Mutating a minibinder against a Caballeronia sordidicola mobile element protein

Target, the mobile element protein (possibly one domain of it): MSGTHITDRQVHLYMTKRKDHTQEVAAAKAGMSVRTARRVPGLNRAAIHDLATGRFIDEKVAVLIAGPCGTGKSHLAHALGHAAARQGHDVLFSTQSHLLASLRSAAAVGTYDRRFQYLAKLPLLIIDDFGLKPLRSPDDEDFHDLIAERYERAATILTSNLLRGAPRNRFNAGYIFMRGPFRRGPPVLQV

Starting binder: MDEIEKIVKKVIKKFEKDKKVKISNLSSEGRQEAFVKLLQYLIKKGYDPKKTFLGLLRIFQKL

Modelled complex:
Amino acid sequence: MSGTHITDRQVHLYMTKRKDHTQEVAAAKAGMSVRTARRVPGLNRAAIHDLATGRFIDEKVAVLIAGPCGTGKSHLAHALGHAAARQGHDVLFSTQSHLLASLRSAAAVGTYDRRFQYLAKLPLLIIDDFGLKPLRSPDDEDFHDLIAERYERAATILTSNLLRGAPRNRFNAGYIFMRGPFRRGPPVLQV
Amino acid sequence: MDEIEKIVKKVIKKFEKDKKVKISNLSSEGRQEAFVKLLQYLIKKGYDPKKTFLGLLRIFQKL
């Protein structure tokens, strides 16, 4: 099995190097291709461990956690938020609907700019149940502008529910590192 | 940004034709799944993750 055959030692080395290196560099140091590294079964555990360090907050990374209901996405997002708070970061946990409602309320009393800047500058904003239903103006622009302002300037976690697959379906929970400095993001996390 | 939105619109139309669906008619979970699949597809083809995410978001919010 050329290109897919890797040893336990190669997997361990890859996961160790991934703590301090890009996927491409870590794969090279472990003697595997990037394509092979994406297939390592333990990438989800290594990625979860890396997130738990809080390094993604310092690096201003946007993370999308996606998977079927019941796969622990909200629990993981809450655990990451608590870990960030223990590290001294200001964290807000909210739904997309509640976030947009708070901006609408601020606009009604003339404090929109202050509320927007607060949300834009939080070291970590966690948006649970990220919905993709159509939004009416101005909600569509407000949400887009908030995410765009935060991108590469503050860390964001989004959780998203995927359709539940058949038992033999390979669709699993996952996440995407949406890192501005990287030329490519990691694959969706499979839990 | 304008170029990525054109690409995203084209890929969305192809996705809808191939899957025989309209994304606007999908459930919340169905729309989220389509978003993630399209995002992964475009990133895998080498498009910038930031521009791709924001482009998809803008278009999905108007569907």
């Amino acid at each position: 099995m050329s290109g897919t055959h890797i040893t336990d030692r190669q997997v361990h080395l890859y996961m160790t190097k991934r703590k301090d290196h890009t996927q491409e560099v870590a794969a090279a140091k472990a003697g595997m291709s990037v394509r092979t590294a994406r297939r390592v079964p333990g990438l989800n555990r290594a990625a979860i461990h890396d997130l738990a360090t809080g390094r993604f907050i310092d690096e201003k990374v946007a993370v999308l956690i996606a998977g079927p209901c019941g796969t622990g996405k909200s629990h993981l997002a809450h655990a990451l938020g608590h870990a960030a708070a223990r590290q001294g970061h200001d964290v807000l946990f909210s739904t997309q609907s509640h976030l947009l409602a708070s901006l609408r309320s601020a606009a009604a009393v003339g404090t929109y700019d202050r509320r927007f800047q607060y949300l834009a500058k939080l070291p970590l904003l966690i948006i649970d149940d990220f919905g993709l239903k159509p939004l009416r103006s101005p909600d569509d622009e407000d949400f887009h502008d908030l995410i765009a302002e935060r991108y590469e300037r503050a860390a964001t976690i989004l959780t998203s529910n995927l359709l539940r697959g058949a038992p033999r379906n390979r669709f699993n929970a996952g996440y995407i590192f949406m890192r501005g400095p990287f030329r490519r993001g990691p694959p969706v996390l499979q839990v | 940004m304008d170029e990525i939105e054109k690409i995203v619109k084209k890929v969305i139309k192809k996705f809808e034709k191939d899957k025989k669906v309209k994304i606007s008619n999908l459930s919340s979970e169905g729309r989220q799944e389509a978003f993630v699949k399209l995002l992964q597809y475009l990133i895998k083809k080498g498009y910038d993750p930031k521009k791709t995410f924001l482009g998809l978001l803008r278009i999905f919010q108007k569907l």

All structures and binding outcomes here are computed predictions, and none comes from an experiment.

1. What does Arg31→Tyr/Leu54→Ala do to the binder? Prediction: it greatly weakens binding. In the starting design, our first baseline, Arg31 on helix 2 hydrogen-bonds to the backbone of target Leu132 and lies against Leu132 and Pro134. Leu54 on helix 3 meets target Ile147 and Ala148. The mutant cannot be placed reliably on the target. Losing either the arginine's hydrogen bond or the leucine's nonpolar bulk could be responsible.

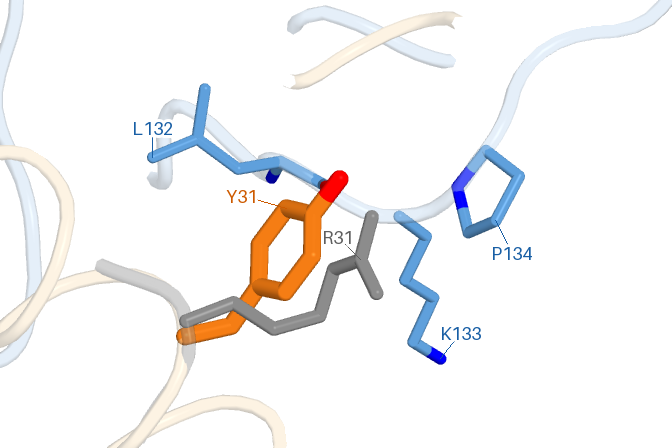
Arg31→Tyr near target Leu132, Lys133 and Pro134, with the mutant overlaid on the baseline's pose, the old side chain gray, the new one orange and target residues blue. These views use one predicted model apiece and draw its polar contacts as dashes; some don't hold up in repeat predictions, and the text doesn't count them.

2. How does Leu54→Phe/Lys62→Pro fare? Prediction: it underperforms the baseline in silico. Phenylalanine may crowd the spot where Leu54 meets target Ile147 and Ala148. Lys62 only grazes target Asp140, but proline could distort the end of helix 3. The mutant's position on the target is uncertain, and the two effects cannot be separated.

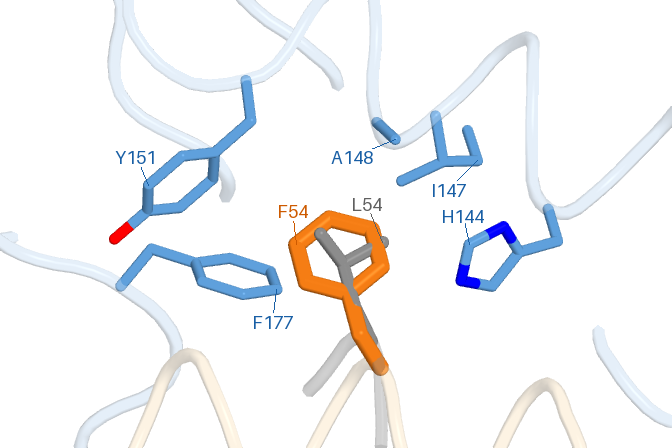
Leu54→Phe with target His144, Ile147, Ala148 and Tyr151.

3. What follows from Phe35→Leu in helix 2? Prediction: the mutation is computed to be unfavorable. Phe35 rests against target Leu132, and with leucine no dependable binding arrangement emerges. Both side chains are hydrophobic, so the ring's size or flat shape probably matters.

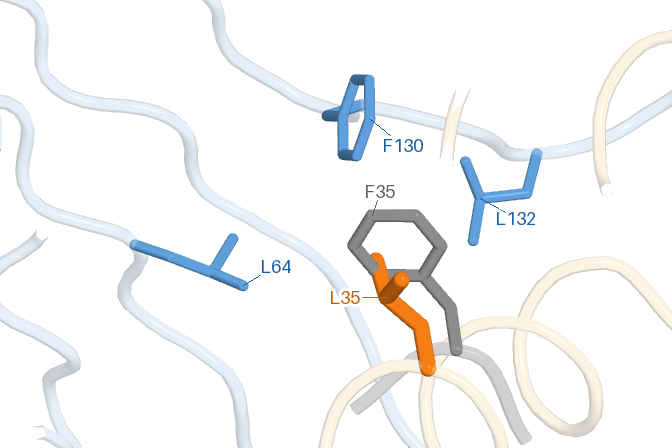
Phe35→Leu with target Leu64, Phe130 and Leu132.

4. What about Lys50→Met in helix 3? Prediction: binding is about unchanged. Lys50 lies along target Tyr151, with a backbone hydrogen bond to it. Methionine lacks that bond but touches target Ile147 and Met178 as well as Tyr151. Meanwhile binder Glu29 and Glu33 lose target Leu163, and Gln32 loses its side-on contact with Asn161. Gains and losses may cancel, and Lys50 stays.

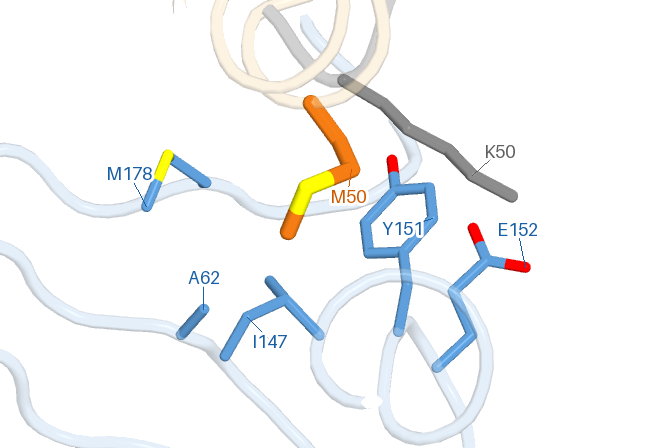
Lys50→Met with target Ile147, Tyr151 and Met178.

5. How does Gln61→Leu/Leu63→Met compare? Prediction: it strengthens binding. Near the end of helix 3, Gln61 touches target Leu135 and Asp140 and shares a backbone-to-backbone hydrogen bond with Leu135. Leucine gives up Asp140 but keeps both links to Leu135, a natural partner for a nonpolar side chain. The terminal residue 63 just brushes target Pro134 before and after.

Elsewhere, binder Leu57 gains target His144 and Ile147, and Glu29 gains Leu162, while Gln32, Val36 and Pro49 lose contact with target Asn161, Leu162 and Met178, respectively. Neither mutation is tested alone, and both enter the new baseline.

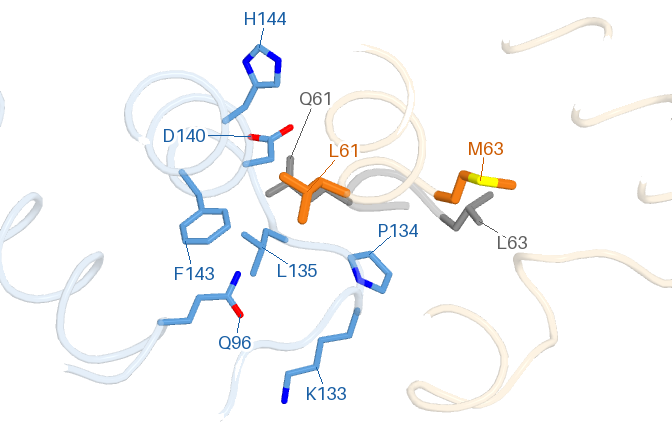
Gln61→Leu/Leu63→Met with target Pro134, Leu135, Asp140 and Phe143.

6. What is the effect of Phe15→Tyr in helix 1? Prediction: it is level with the baseline by the score. Neither ring makes lasting contact with the target, so the added hydroxyl has no evident partner there. Phe15 is retained.

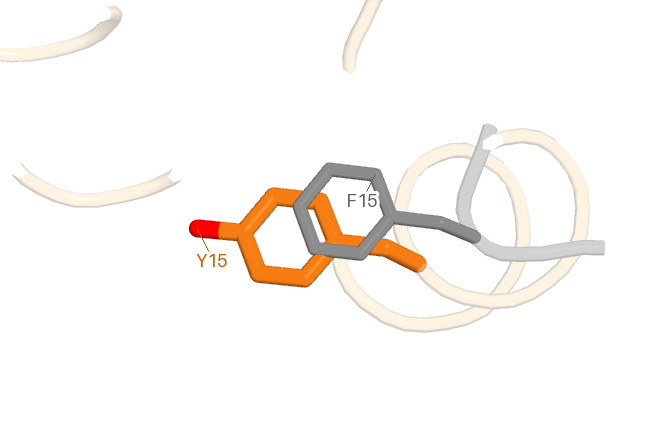
Phe15→Tyr, with no target residue close enough to draw.

7. What happens with Leu54→Thr/Leu61→Val? Prediction: the pair is computed to be highly unfavorable. In the baseline, Leu54 contacts target Ile147 and Ala148, and its backbone hydrogen-bonds to His144. Leu61 holds target Leu135. The mutant has no reliable placement. Both replacements are shorter and branch at the beta carbon, so they may reach less far and suit helix 3 less well, though either could dominate the loss.

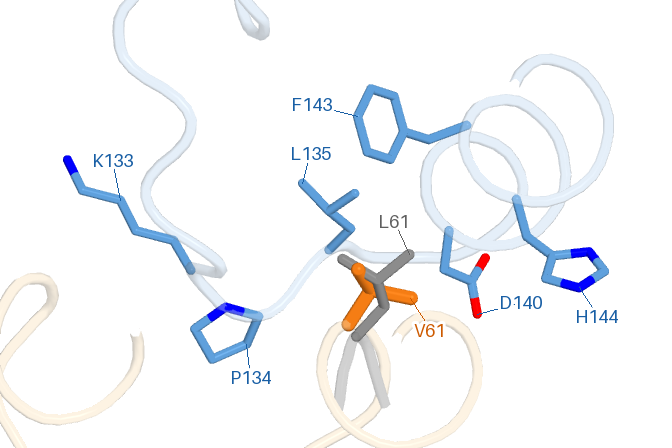
Leu61→Val with target Leu135, Asp140 and Phe143.

8. How does Lys50→Ala perform? Prediction: it weakens binding. Alanine still touches target Tyr151 and adds Met178, but binder Phe53 and Leu57 both lose target Ile147. Since methionine is tolerated here, a long side chain seems to matter more than a positive charge, perhaps by keeping helix 3 seated.

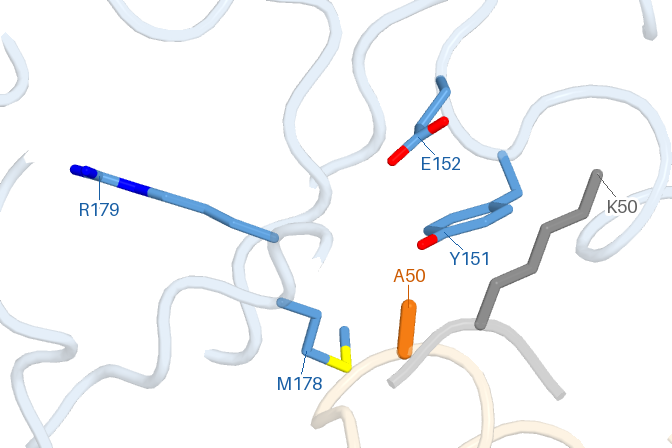
Lys50→Ala with target Tyr151, Glu152 and Met178.

9. What comes of Leu57→Phe/Leu61→Ile, both in helix 3? Prediction: the mutant is far inferior by the score. Leu57 fits among target Phe130, His144 and Ile147, while Leu61 sits against Leu135. How the mutant would bind is unresolved. A ring may be too bulky at 57, or isoleucine's earlier branch may fit poorly at 61, even though both positions stay hydrophobic.

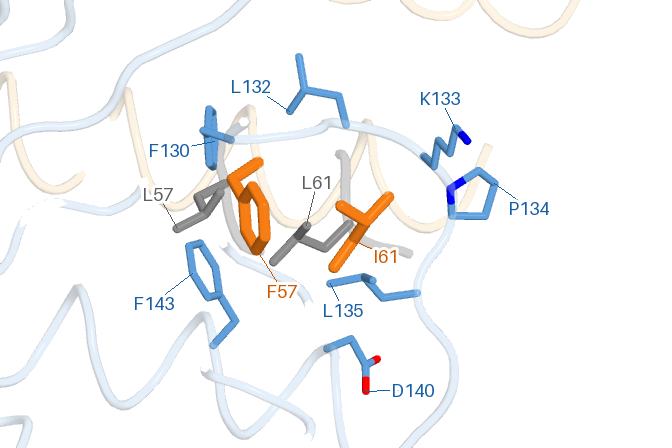
Leu57→Phe/Leu61→Ile with target Phe130, Leu132, Leu135 and Phe143.

10. What does Gln32→Val do in helix 2? Prediction: it outperforms the baseline in silico. Gln32 touches target Leu132 and hydrogen-bonds to Ser160. Valine cannot make that bond, but it nestles against Leu132, Ser160 and Leu162. Binder Arg31 also gains target Lys133, and Leu61 gains Phe143. A compact nonpolar group between two target leucines appears to be worth more than the hydrogen bond. Val32 joins the baseline.

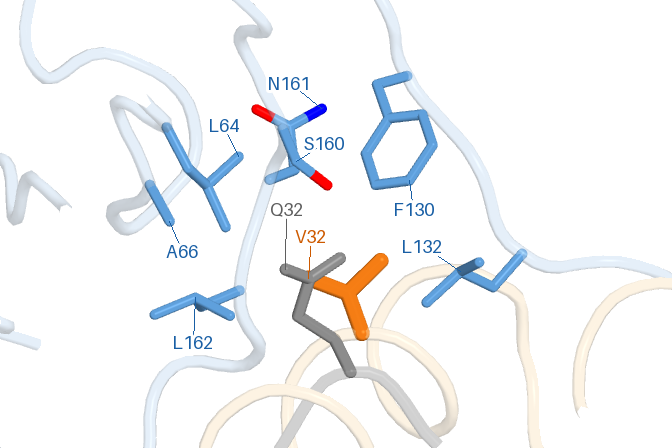
Gln32→Val with target Leu132, Ser160 and Leu162.

11. What about Ser28→Asn/Met63→Ile? Prediction: binding stays much the same. Ser28 in helix 2 touches target Lys133. Asparagine adds Gly131 and hydrogen-bonds to the backbones of Leu132 and Lys133, while residue 63 still only skims target Pro134. Binder Leu39 and Leu57 gain target Ile176 and Phe143, respectively, and Arg58 hydrogen-bonds to His144. The contacts do not explain why these additions bring no benefit, and neither mutation is kept.

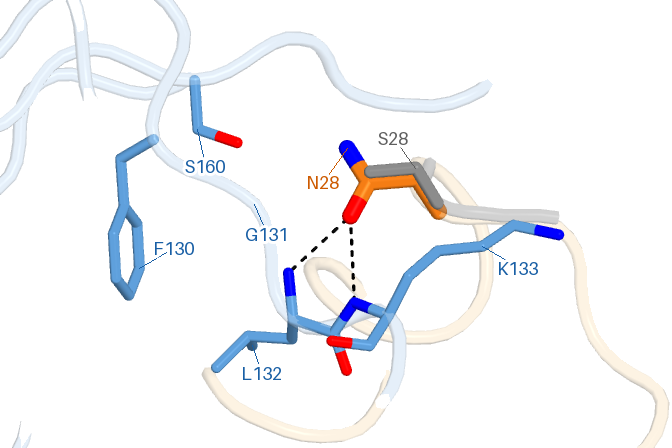
Ser28→Asn with target Gly131, Leu132 and Lys133.

12. How does Ile4→Met in helix 1 fare? Prediction: it is computed to be neutral. Neither side chain steadily engages the target. Binder Arg31 picks up target Pro134 without apparent benefit, and the baseline stands.

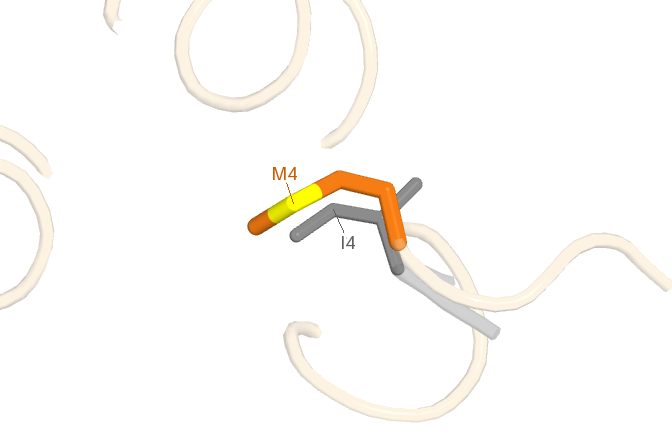
Ile4→Met, with no target residue within drawing range.

13. What follows from Val36→Ile in helix 2? Prediction: the mutation is computed to be favorable. In the baseline, Val36 touches target Leu189. Isoleucine instead reaches Leu64 and Ile176, both on target strands. Its extra carbon probably fills this hydrophobic patch more snugly, and Ile36 is carried forward.

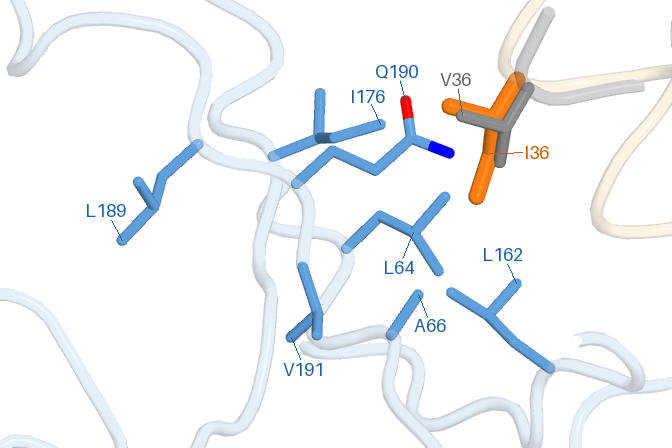
Val36→Ile with target Leu64, Ile176 and Leu189.

14. What is the effect of Asp48→Ser, in the loop before helix 3? Prediction: it matches the baseline in silico. Neither residue has a persistent target contact, which may be why removing the negative charge matters little. Asp48 stays.

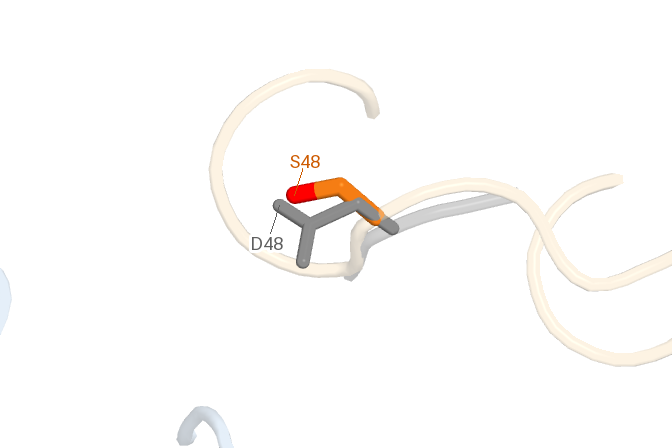
Asp48→Ser, with no target residue near enough to show.

15. How does Phe15→Tyr/Lys20→Gly compare? Prediction: binding is essentially unaltered. Position 15 in helix 1 and position 20 in the following loop have no stable contact with the target before or after. The result agrees with that for Phe15→Tyr alone, and the pair is not adopted.

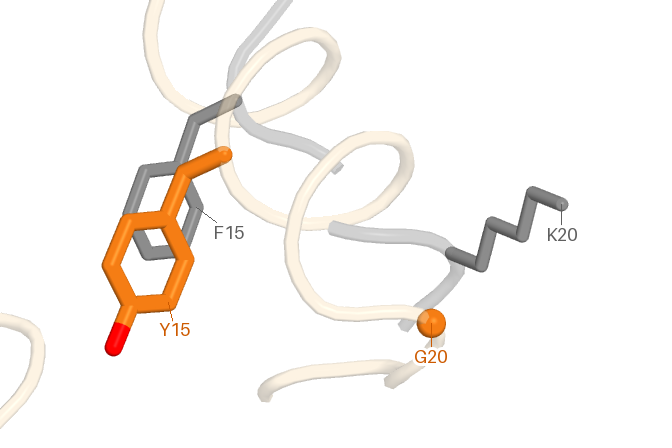
Phe15→Tyr/Lys20→Gly, with no target residue close enough to draw.

16. What happens with Glu29→Met/Leu57→Phe? Prediction: it sharply weakens binding. Methionine at 29 in helix 2 keeps glutamate's partners, target Asn161, Leu162 and Leu163. Phenylalanine at 57 keeps target Phe130, His144 and Ile147 and adds Leu132 and Phe143. Binder Ile43 and Pro49 gain target Phe182, but Leu54 loses Ile147.

The ring may prop helix 3 out of its preferred position, which would also fit mutant 9. However, Phe57 never appears alone, and the loss of Glu29's charge could contribute.

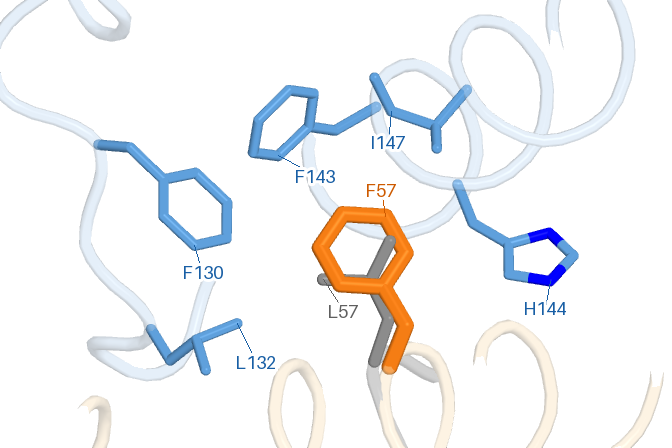
Leu57→Phe with target Phe130, Leu132, Phe143, His144 and Ile147.

17. How does Ile36→Phe perform? Prediction: it is inferior to the baseline by the score. Phenylalanine meets the same target residues as isoleucine, Leu64 and Ile176, so the contacts alone do not account for the drop. Taken with the valine result, it suggests a site with a preferred size, which valine underfills and phenylalanine overfills.

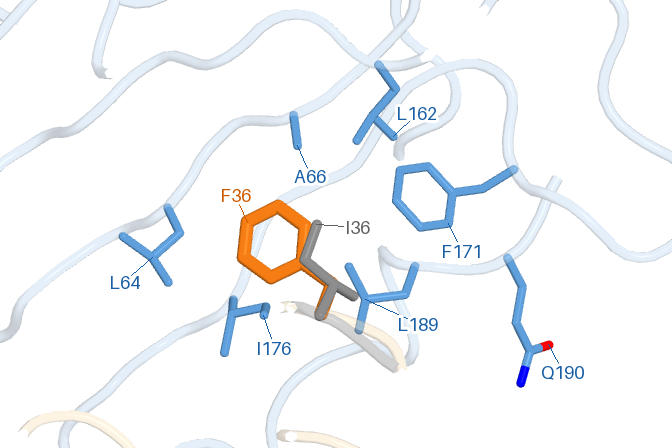
Ile36→Phe with target Leu64, Leu162 and Ile176.

The best design overall is mutant 13, which carries Gln32→Val/Val36→Ile/Gln61→Leu/Leu63→Met. It far outperforms the starting binder in silico, and its interface is modelled with confidence.

Final binder: MDEIEKIVKKVIKKFEKDKKVKISNLSSEGRVEAFIKLLQYLIKKGYDPKKTFLGLLRIFLKM

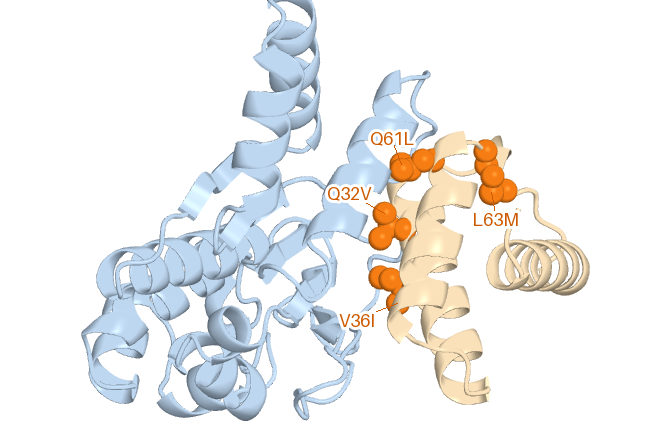
The final complex, with the target pale blue, the binder pale orange and the side chains that differ from the start shown as orange spheres.

What does this target want from a binder? The predictions favor closely fitted hydrophobic side chains on helices 2 and 3. On helix 2, single mutations support a compact valine at 32 between target Leu132 and Leu162, an aromatic ring at 35 against Leu132, and a medium-sized isoleucine at 36 against Leu64 and Ile176. Binder Arg31 adds a hydrogen bond to the target's Leu132 backbone, and Glu29 lies along target Asn161, Leu162 and Leu163.

On helix 3, the predictions favor a long side chain at 50, lysine or methionine, beside target Tyr151. They also favor leucines at 54, 57 and 61, which together cover target Phe130, Leu135, Phe143, His144, Ile147 and Ala148, although that evidence comes only from paired mutations. Three further contacts are modelled but not tested alone: binder Phe53 with target Ile147, Tyr151 and Met178, Phe60 with Leu132, and a salt bridge from Lys62 to Asp140.

The predictions argue against shrinking binder residues 35 or 50, placing phenylalanine at 36 and, less certainly, replacing any of the three helix 3 leucines. The mutations tried away from the interface, at 4, 15, 20 and 48, make little computed difference. Extra contacts and hydrogen bonds do not by themselves improve predicted binding, and side-chain size and shape appear to count for more.